Our target is the Cdc25 phosphatase Ibp1 from Dimargaritaceae, or possibly one domain of it: MTSSAYITEYIDHDELARLVRDPSNVPGKDYLVIDVRTDDYAGGHIPHGLNVPAHQFRDFVPYILTNYATVPLFVVHCALSQVRGPKSARILREILADRAPTGPDAVKPQVKVLRGGITQWVQEYRNDAQLIAEFDHELWDGERDY

And here is our starting design, a minibinder of 74 residues: QASKKMILKFLLIQKEQNLKYAKKKGIILTPEDKQKLRDIVMRAYKAQVENGVDVGLSIRKELPEVVKEADEDQ

Folding the sequences together gives this model.
Amino acid sequence: MTSSAYITEYIDHDELARLVRDPSNVPGKDYLVIDVRTDDYAGGHIPHGLNVPAHQFRDFVPYILTNYATVPLFVVHCALSQVRGPKSARILREILADRAPTGPDAVKPQVKVLRGGITQWVQEYRNDAQLIAEFDHELWDGERDY
Amino acid sequence: QASKKMILKFLLIQKEQNLKYAKKKGIILTPEDKQKLRDIVMRAYKAQVENGVDVGLSIRKELPEVVKEADEDQ
């Protein structure tokens, strides 16, 4: 049993923001953001990522790995990154460990959780169109329980 | 490799998120609007299945535009 698969690795919002702002970083090639929100997805998201609902995440890992096999960094998040995000990241890390590539040039992708989830991201960047797509202030500022 | 079934299921989930958004905002989608969403899904499906084109990132731009145009037409 490898205990490293159960350790949640985090990325802070400022580091991810630097990756997203840098045009030399190609989403889907140099990194991939995976948003696992479900019914709470509407109202704004990090651009250029995927939405894969947490309850279906394990079923979609083959899709992710087939289409994004060489991505060195996956960033997973939910609303607060306290439950759904860490659980989904652990699932991805487990499956990556079971499918470890062979050969001298094998690279294992990193899987990190965005600390604070989309809630902190919006708090920091809500006025920055480079960092938030489809922002809807009425949904975000209304009766949302964040 | 991702199966054809998994590709379609992923694309339909993306469409469902846009339907949920429209419902939350009270935006009325006509049958024509819903057909546009289906057409986007099927075009993306064929592109990925037939040509290997990764559409997962691009579909998130096309689907919301249909809902935005429907809202503007009210």
């Amino acid at each position: 049993m490898t205990s490293s698969a159960y350790i949640t690795e985090y990325i802070d919002h400022d580091e991810l923001a630097r990756l997203v702002r840098d045009p030399s970083n190609v989403p889907g090639k140099d990194y991939l953001v995976i948003d696992v929100r479900t019914d709470d997805y509407a109202g704004g998201h990090i651009p250029h990522g995927l939405n894969v609902p947490a309850h279906q995440f394990r079923d979609f890992v083959p899709y992710i790995l087939t289409n994004y096999a060489t991505v060195p960094l996956f960033v997973v998040h939910c609303a607060l990154s306290q439950v759904r995000g860490p659980k989904s990241a652990r699932i991805l890390r487990e499956i990556l460990a079971d499918r470890a590539p062979t050969g001298p040039d094998a690279v294992k992708p990193q899987v990190k959780v965005l600390r604070g989830g989309i809630t902190q991201w919006v708090q920091e960047y809500r006025n920055d169109a480079q960092l938030i797509a489809e922002f809807d202030h009425e949904l975000w500022d209304g009766e949302r329980d964040y | 490799q991702a199966s054809k079934k998994m590709i379609l299921k992923f694309l339909l989930i993306q469409k469902e998120q846009n339907l949920k958004y429209a419902k939350k905002k009270g935006i009325i989608l006509t049958p024509e609007d819903k057909q546009k969403l289906r057409d986007i899904v099927m075009r993306a499906y064929k592109a990925q299945v037939e040509n290997g084109v990764d559409v997962g990132l691009s579909i998130r731009k096309e689907l919301p535009e249909v809902v935005k145009e429907a809202d503007e037409d009210q």

Let's walk across the site. The target offers an aromatic patch at Phe60 and Tyr63, a polar stretch around Thr38 and Asn51, and an acidic edge where Asp136 and Glu138 sit beside Leu139. The binder's first helix spans all of these, while its second and third helices and the loop between them reach target Asn67, Tyr68, Leu50 and Glu134.

Keep in mind that every structure and binding effect here is computed, with none measured. Each mutant is built from, and compared with, the best binder so far, which I call the parent sequence. Mutations are always in the binder, and I will say when a residue is the target's.

## Mutant 1: Tyr21→His

Tyr21, in the first helix, lies against target Ala42, Asp136 and Leu139 and hydrogen-bonds to that aspartate. With histidine, computed binding goes down sharply, and the binder cannot be placed reliably. The smaller ring probably cannot both cover this surface and reach the carboxylate. We keep tyrosine.

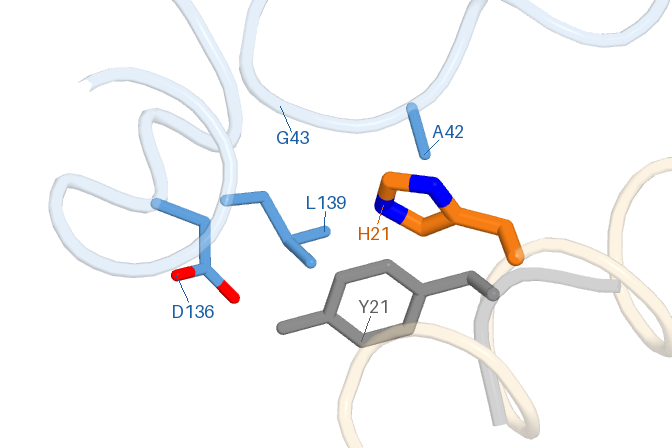
Tyr21→His overlaid on the parent pose, with the old side chain gray, the new one orange, and target Ala42, Asp136 and Leu139 blue. Throughout, dashed lines are the polar contacts of just the one model drawn; the text follows the consensus of the predictions, so the two can differ.

## Mutant 2: Gln17→Arg, Lys20→Arg, Lys25→Phe, Leu57→Ala

Gln17 hydrogen-bonds to target Thr38 and Asn51. Lys20 pairs with target Asp39, Lys25 pairs with target Asp136 and Glu138, and the loop residue Leu57 touches target Leu32, Gly49 and Leu50. This set is predicted to be very harmful, and we drop it. No dependable complex emerges. Lost salt bridges, lost packing or crowding at position 17 could each contribute.

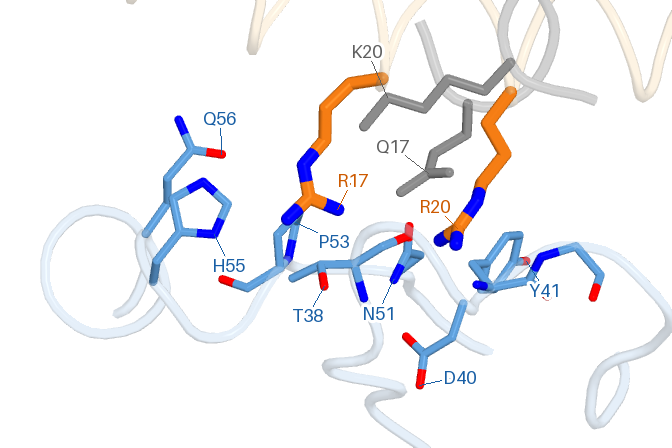
Gln17→Arg and Lys20→Arg overlaid on the parent pose, near target Thr38, Tyr41 and Asn51.

## Mutant 3: Gln17→His

Now Gln17 changes alone. From the first helix, it rests on target Tyr41 and links the target's Thr38 backbone to Asn51. Histidine is predicted to bind far worse, so glutamine stays. The binding geometry becomes uncertain; a rigid ring may be unable to make both hydrogen bonds.

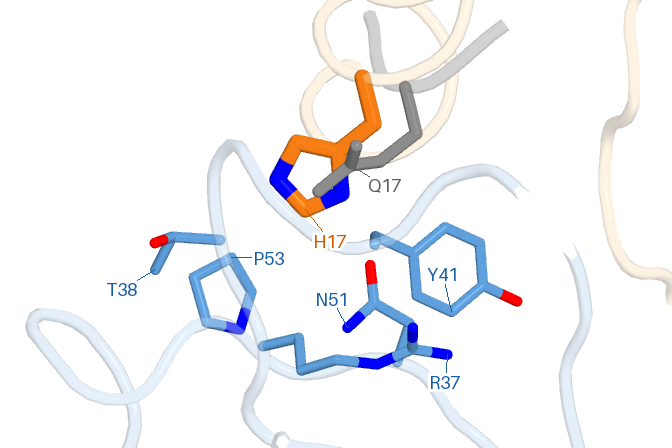
Gln17→His beside target Thr38, Tyr41 and Asn51.

## Mutant 4: Gln48→Glu

Over in the second helix, Gln48 hydrogen-bonds to target Asn67. Glutamate is predicted to be helpful, and it joins the parent sequence. It has the same partner, so the contacts alone don't explain the gain, though a carboxylate may accept that hydrogen bond more strongly.

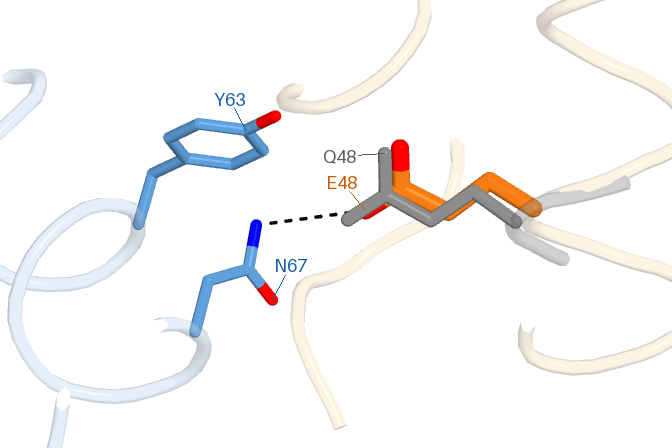
Gln48→Glu with target Tyr63 and Asn67.

## Mutant 5: Met6→Leu, Ile13→Val, Ile40→Thr, Arg60→His

Met6 and Ile13 touch target Phe60, and Ile13 also meets target Pro53. Ile40, in the second helix, has no lasting target contact, while Arg60, in the third, hydrogen-bonds to target Tyr41, His45 and Gly49. Computed binding goes down steeply, and the set is discarded. Without a trustworthy structure, we cannot separate interface damage from a disturbed binder fold.

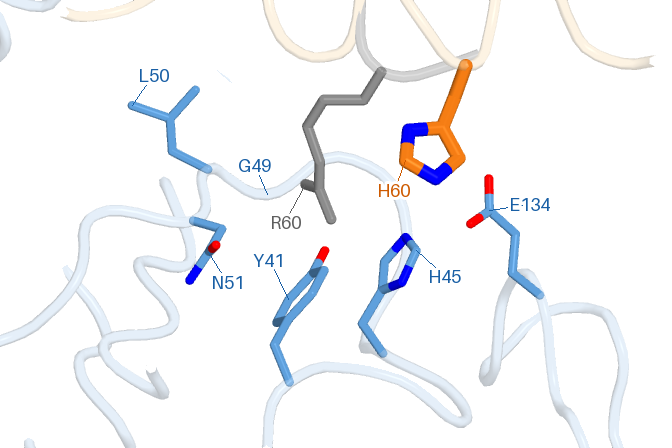
Arg60→His overlaid on the parent pose, near target Tyr41, His45 and Gly49.

## Mutant 6: Lys20→Arg

Lys20 forms a salt bridge from the first helix to target Asp39. Arginine is predicted to improve binding, and we carry it forward. A hydrogen bond to the backbone of target Thr38 replaces the bridge. The longer side chain may offer more ways to meet this loop while staying positive.

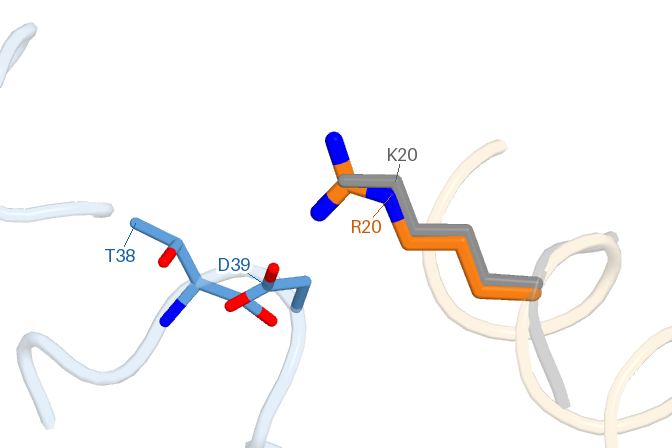
Lys20→Arg beside target Thr38 and Asp39.

## Mutant 7: Met6→Gly, Ile7→Arg, Ile13→Met, Lys25→Arg

Met6 and Ile13 cover the target's aromatic patch, Ile7 grazes target Tyr63, and Lys25 engages the acidic edge. The mutant is predicted to bind much worse and is set aside. Its placement is unresolved. Glycine removes packing and can loosen a helix, but it is only one suspect.

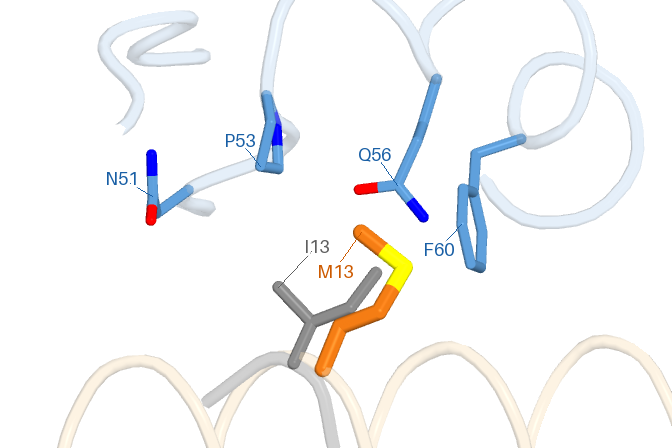
Ile13→Met overlaid on the parent pose, near target Pro53 and Phe60.

## Mutant 8: Ala2→Gln, Ile13→Trp, Glu48→Ser, Val53→Trp

Ala2 touches target Tyr63 and Thr66, and Ile13 meets target Pro53 and Phe60. Glu48 now hydrogen-bonds to target Tyr63, and Val53 lies against target Asn67 and Tyr68. Together, the mutations are predicted to impair binding severely, so none is kept. There is no reliable complex to inspect, but two tryptophans may simply be too bulky.

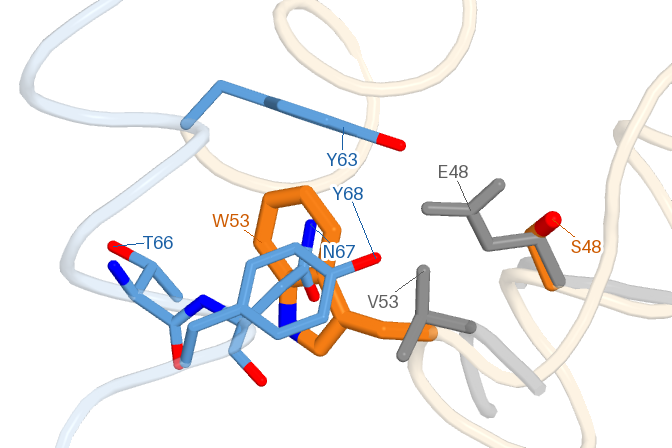
Val53→Trp and Glu48→Ser overlaid on the parent pose, near target Tyr63, Asn67 and Tyr68.

## Mutant 9: Ala2→His, Met6→Asn, Ile7→Asp, Lys9→Arg

These residues, near the binder's amino terminus, gather around target Phe60, Tyr63 and Thr66. Computed binding goes far down, and the parent sequence stands. The binder finds no convincing position, plausibly because asparagine and aspartate make poor covers for aromatic rings, although neither mutation is isolated.

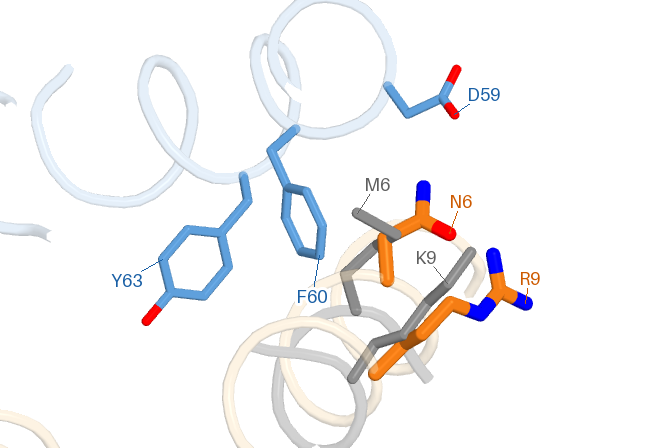
Met6→Asn and Lys9→Arg overlaid on the parent pose, near target Asp59, Phe60 and Tyr63.

## Mutant 10: Arg60→Ser

In the current parent sequence, Arg60 hydrogen-bonds to the backbone of target Gly49. Serine is predicted to be very harmful here and is not adopted. It only brushes that glycine. Elsewhere, Arg20 loses its bond to target Thr38 and Val53 leaves target Asn67, while Glu48 and Asp54 gain bonds to target Asn67 and Tyr68. The cost may lie in this wider rearrangement.

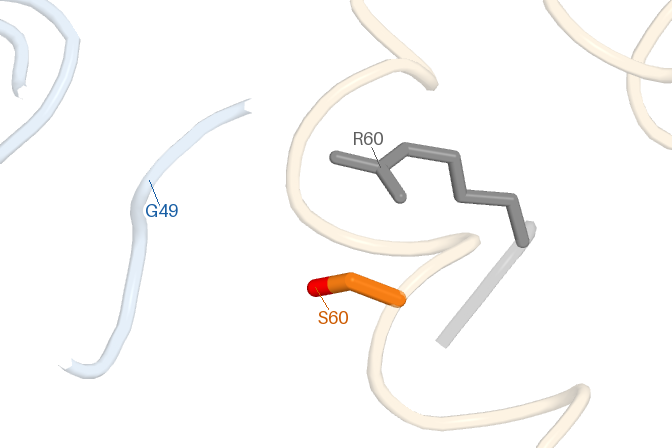
Arg60→Ser near target Gly49, with the parent binder overlaid on the mutant's pose.

## Mutant 11: Gln17→Trp

Back to Gln17, still held between target Thr38, Tyr41 and Asn51. Tryptophan is predicted to bind far worse, and we retain glutamine. No clear binding mode remains. An indole is much larger and lacks the amide's acceptor oxygen, so it likely cannot reproduce the bridge.

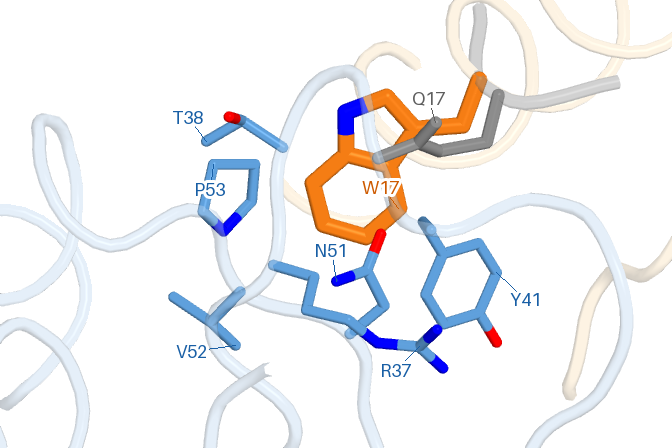
Gln17→Trp overlaid on the parent pose, near target Thr38, Tyr41 and Asn51.

## Mutant 12: Phe10→Tyr, Arg60→Asn

Phe10, in the first helix, nestles among target Leu50, Phe60 and Tyr63, while Arg60 bonds to target Gly49. The pair is predicted to impair binding greatly, and we leave it behind. The modelled complex is unreliable. Burying a hydroxyl could be costly, but so could shortening residue 60 in this background.

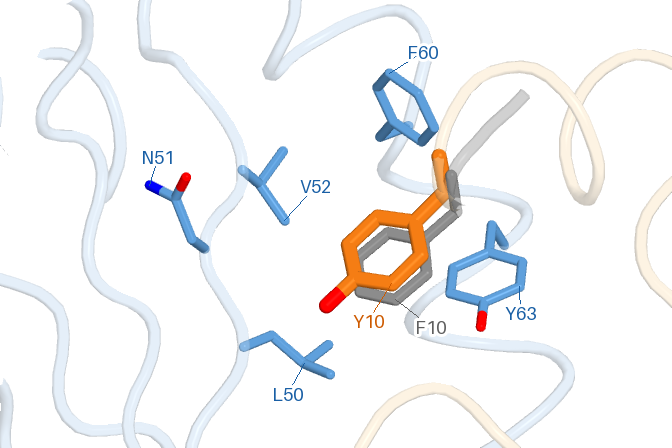
Phe10→Tyr among target Leu50, Phe60 and Tyr63.

## Mutant 13: Met6→Leu, Pro64→His

Met6 rests on target Phe60 and Tyr63, and Pro64, in the third helix, touches target Glu134. Computed binding goes up, giving us a new parent sequence. Both replacements keep those partners. Glu48 and Asp54 gain hydrogen bonds to target Asn67 and Tyr68, while Val53 loses touch with that asparagine. Leucine may fit the rings better, or removing proline may steady the helix; we cannot tell which.

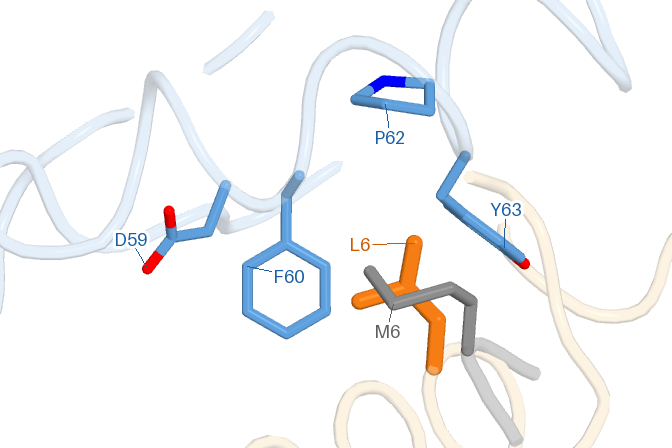
Met6→Leu beside target Phe60, Pro62 and Tyr63.

## Mutant 14: Arg20→Lys, Asp54→Asn

Arg20 now leans on target Asp39, and the loop residue Asp54 hydrogen-bonds to target Tyr68. The pair is predicted to be harmless but brings no gain, so the parent sequence stays. Lysine restores its salt bridge, asparagine keeps the tyrosine bond and touches target Asn67, and Glu48 loses its bond there. Since arginine was favored earlier, opposing effects may cancel.

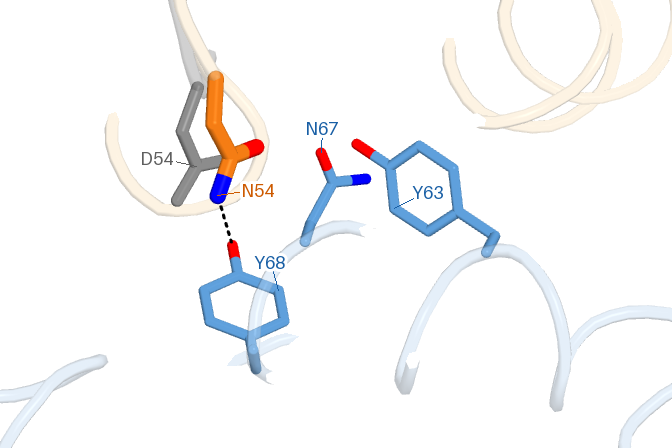
Asp54→Asn with target Tyr63, Asn67 and Tyr68.

## Mutant 15: Lys25→Leu

Lys25 lies along target Asp136 and Leu139 and forms salt bridges with target Asp136 and Glu138. Leucine is predicted to bind worse, so lysine remains. The packing at position 25 survives, but the bridges vanish, and Tyr21 loses its hold on target Asp136. Nonpolar contact alone seems insufficient at this acidic edge.

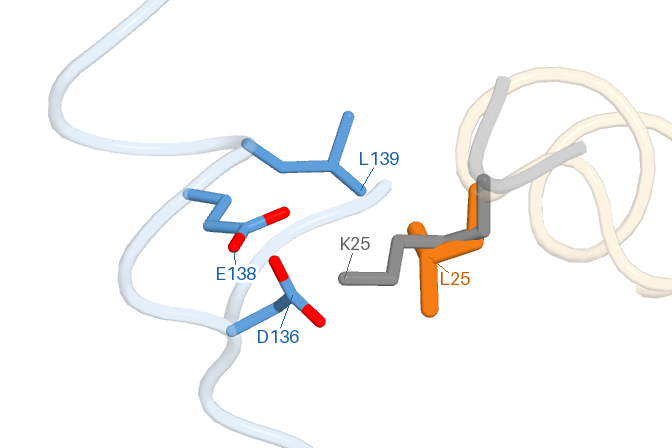
Lys25→Leu beside target Asp136, Glu138 and Leu139.

## Mutant 16: Ile7→Val

Ile7 sits against target Tyr63. With valine, computed binding is essentially unchanged, and we stay with isoleucine. Valine reaches the same ring, and Arg60 picks up a hydrogen bond to target Tyr41. Isoleucine's extra carbon appears dispensable.

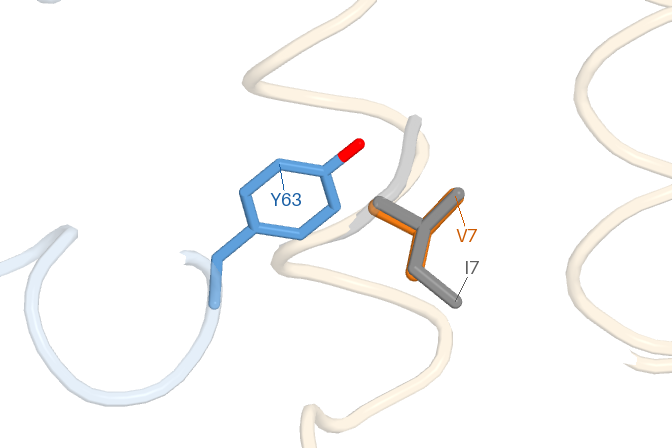
Ile7→Val next to target Tyr63.

## Mutant 17: Gln17→Ile

Gln17 both touches target Tyr41 and hydrogen-bonds to target Thr38 and Asn51. Isoleucine is predicted to be strongly harmful and is not kept. It contacts target Tyr41 and Asn51 but makes neither hydrogen bond. Nearby, Arg20 and Tyr21 lose packing, although Leu57 and Arg60 gain contacts. Taken with histidine and tryptophan, this suggests that the site needs the amide's particular bonding geometry.

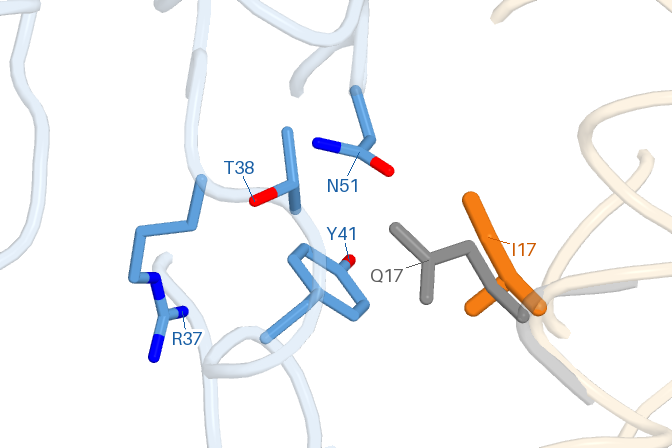
Gln17→Ile among target Thr38, Tyr41 and Asn51.

## Mutant 18: Ile13→Val, Val55→Thr, Arg60→Ser, Asp71→Glu

Ile13 meets target Pro53 and Phe60. Arg60 now touches target Tyr41 and pairs with target Glu134. Neither Val55, in the loop, nor Asp71, in the third helix, contacts the target consistently. This combination is predicted to bind better, and it becomes the parent sequence.

Val13 keeps both partners, Ser60 just skims target Glu134, and Thr55 and Glu71 make no lasting contact. Leu6 gains target Pro62 and Lys24 forms a salt bridge with target Glu143, while Glu48 releases target Asn67. Remember that Arg60→Ser alone was predicted to be very harmful. Its effect apparently depends on the surrounding sequence, and no single mutation can take the credit here.

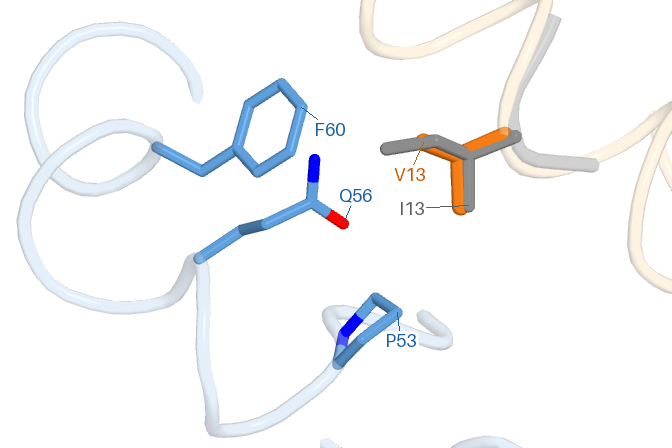
Ile13→Val beside target Pro53, Gln56 and Phe60.

## Mutant 19: Phe10→His, Lys24→Arg

Phe10 contacts target Phe60 and Tyr63. Farther along the first helix, Lys24 bonds to the target's Asp39 backbone, touches its Leu139 and pairs with its Glu143. Computed binding goes down drastically, and both mutations are dropped. The binder can no longer be positioned with confidence. A polar ring may suit the aromatic patch poorly, though arginine could also upset the contacts at position 24.

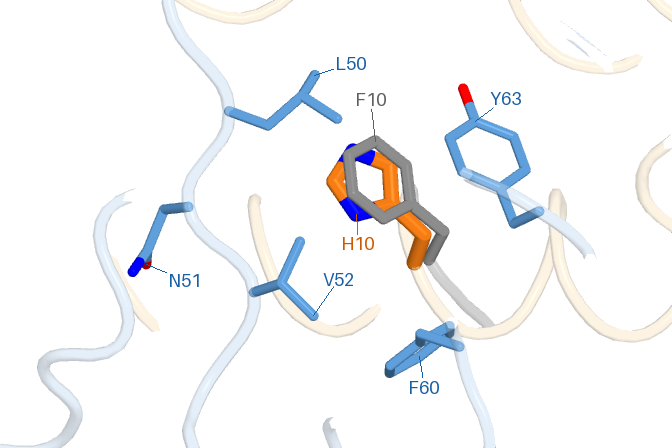
Phe10→His overlaid on the parent pose, near target Leu50, Phe60 and Tyr63.

## What the predictions favor

The best design is mutant 18, predicted to bind far better than the start and modelled with a confident interface: QASKKLILKFLLVQKEQNLRYAKKKGIILTPEDKQKLRDIVMRAYKAEVENGVDTGLSISKELHEVVKEAEEDQ

It carries Met6→Leu, Ile13→Val, Lys20→Arg, Gln48→Glu, Val55→Thr, Arg60→Ser, Pro64→His and Asp71→Glu.

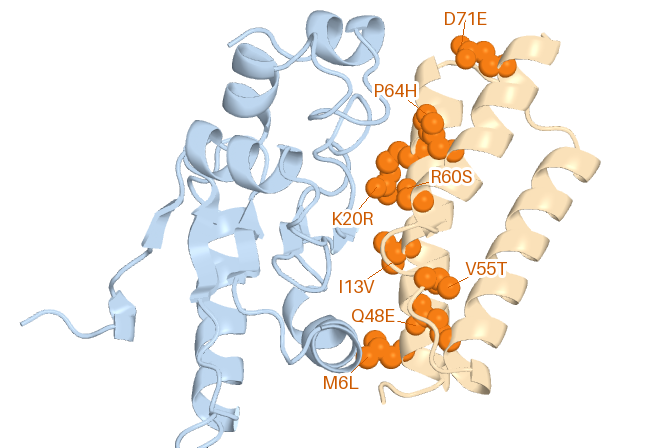
The whole final complex, with the target pale blue, the binder pale orange, and side chains that differ from the start as orange spheres.

So what does this target want? The predictions favor a first helix whose chemistry changes along its length. Against the target's aromatic patch, they favor nonpolar side chains: leucine at 6, isoleucine or valine at 7 and 13, and phenylalanine at 10. In the polar middle, they favor glutamine at 17 to bridge target Thr38 and Asn51, with arginine nearby at 20. At the acidic edge, they favor Tyr21 with lysines at 24 and 25. Glu48, a hydrogen-bonding aspartate or asparagine at 54, and nonpolar Leu57 add support.

The clearest things to avoid are replacing Gln17, shrinking Tyr21 to histidine and removing the charge at 25, each predicted to be harmful alone. Polar residues at 6, 7 and 10 also look unfavorable, though that evidence comes only from combined mutations. And at position 60, the predictions argue against judging a side chain apart from the sequence around it.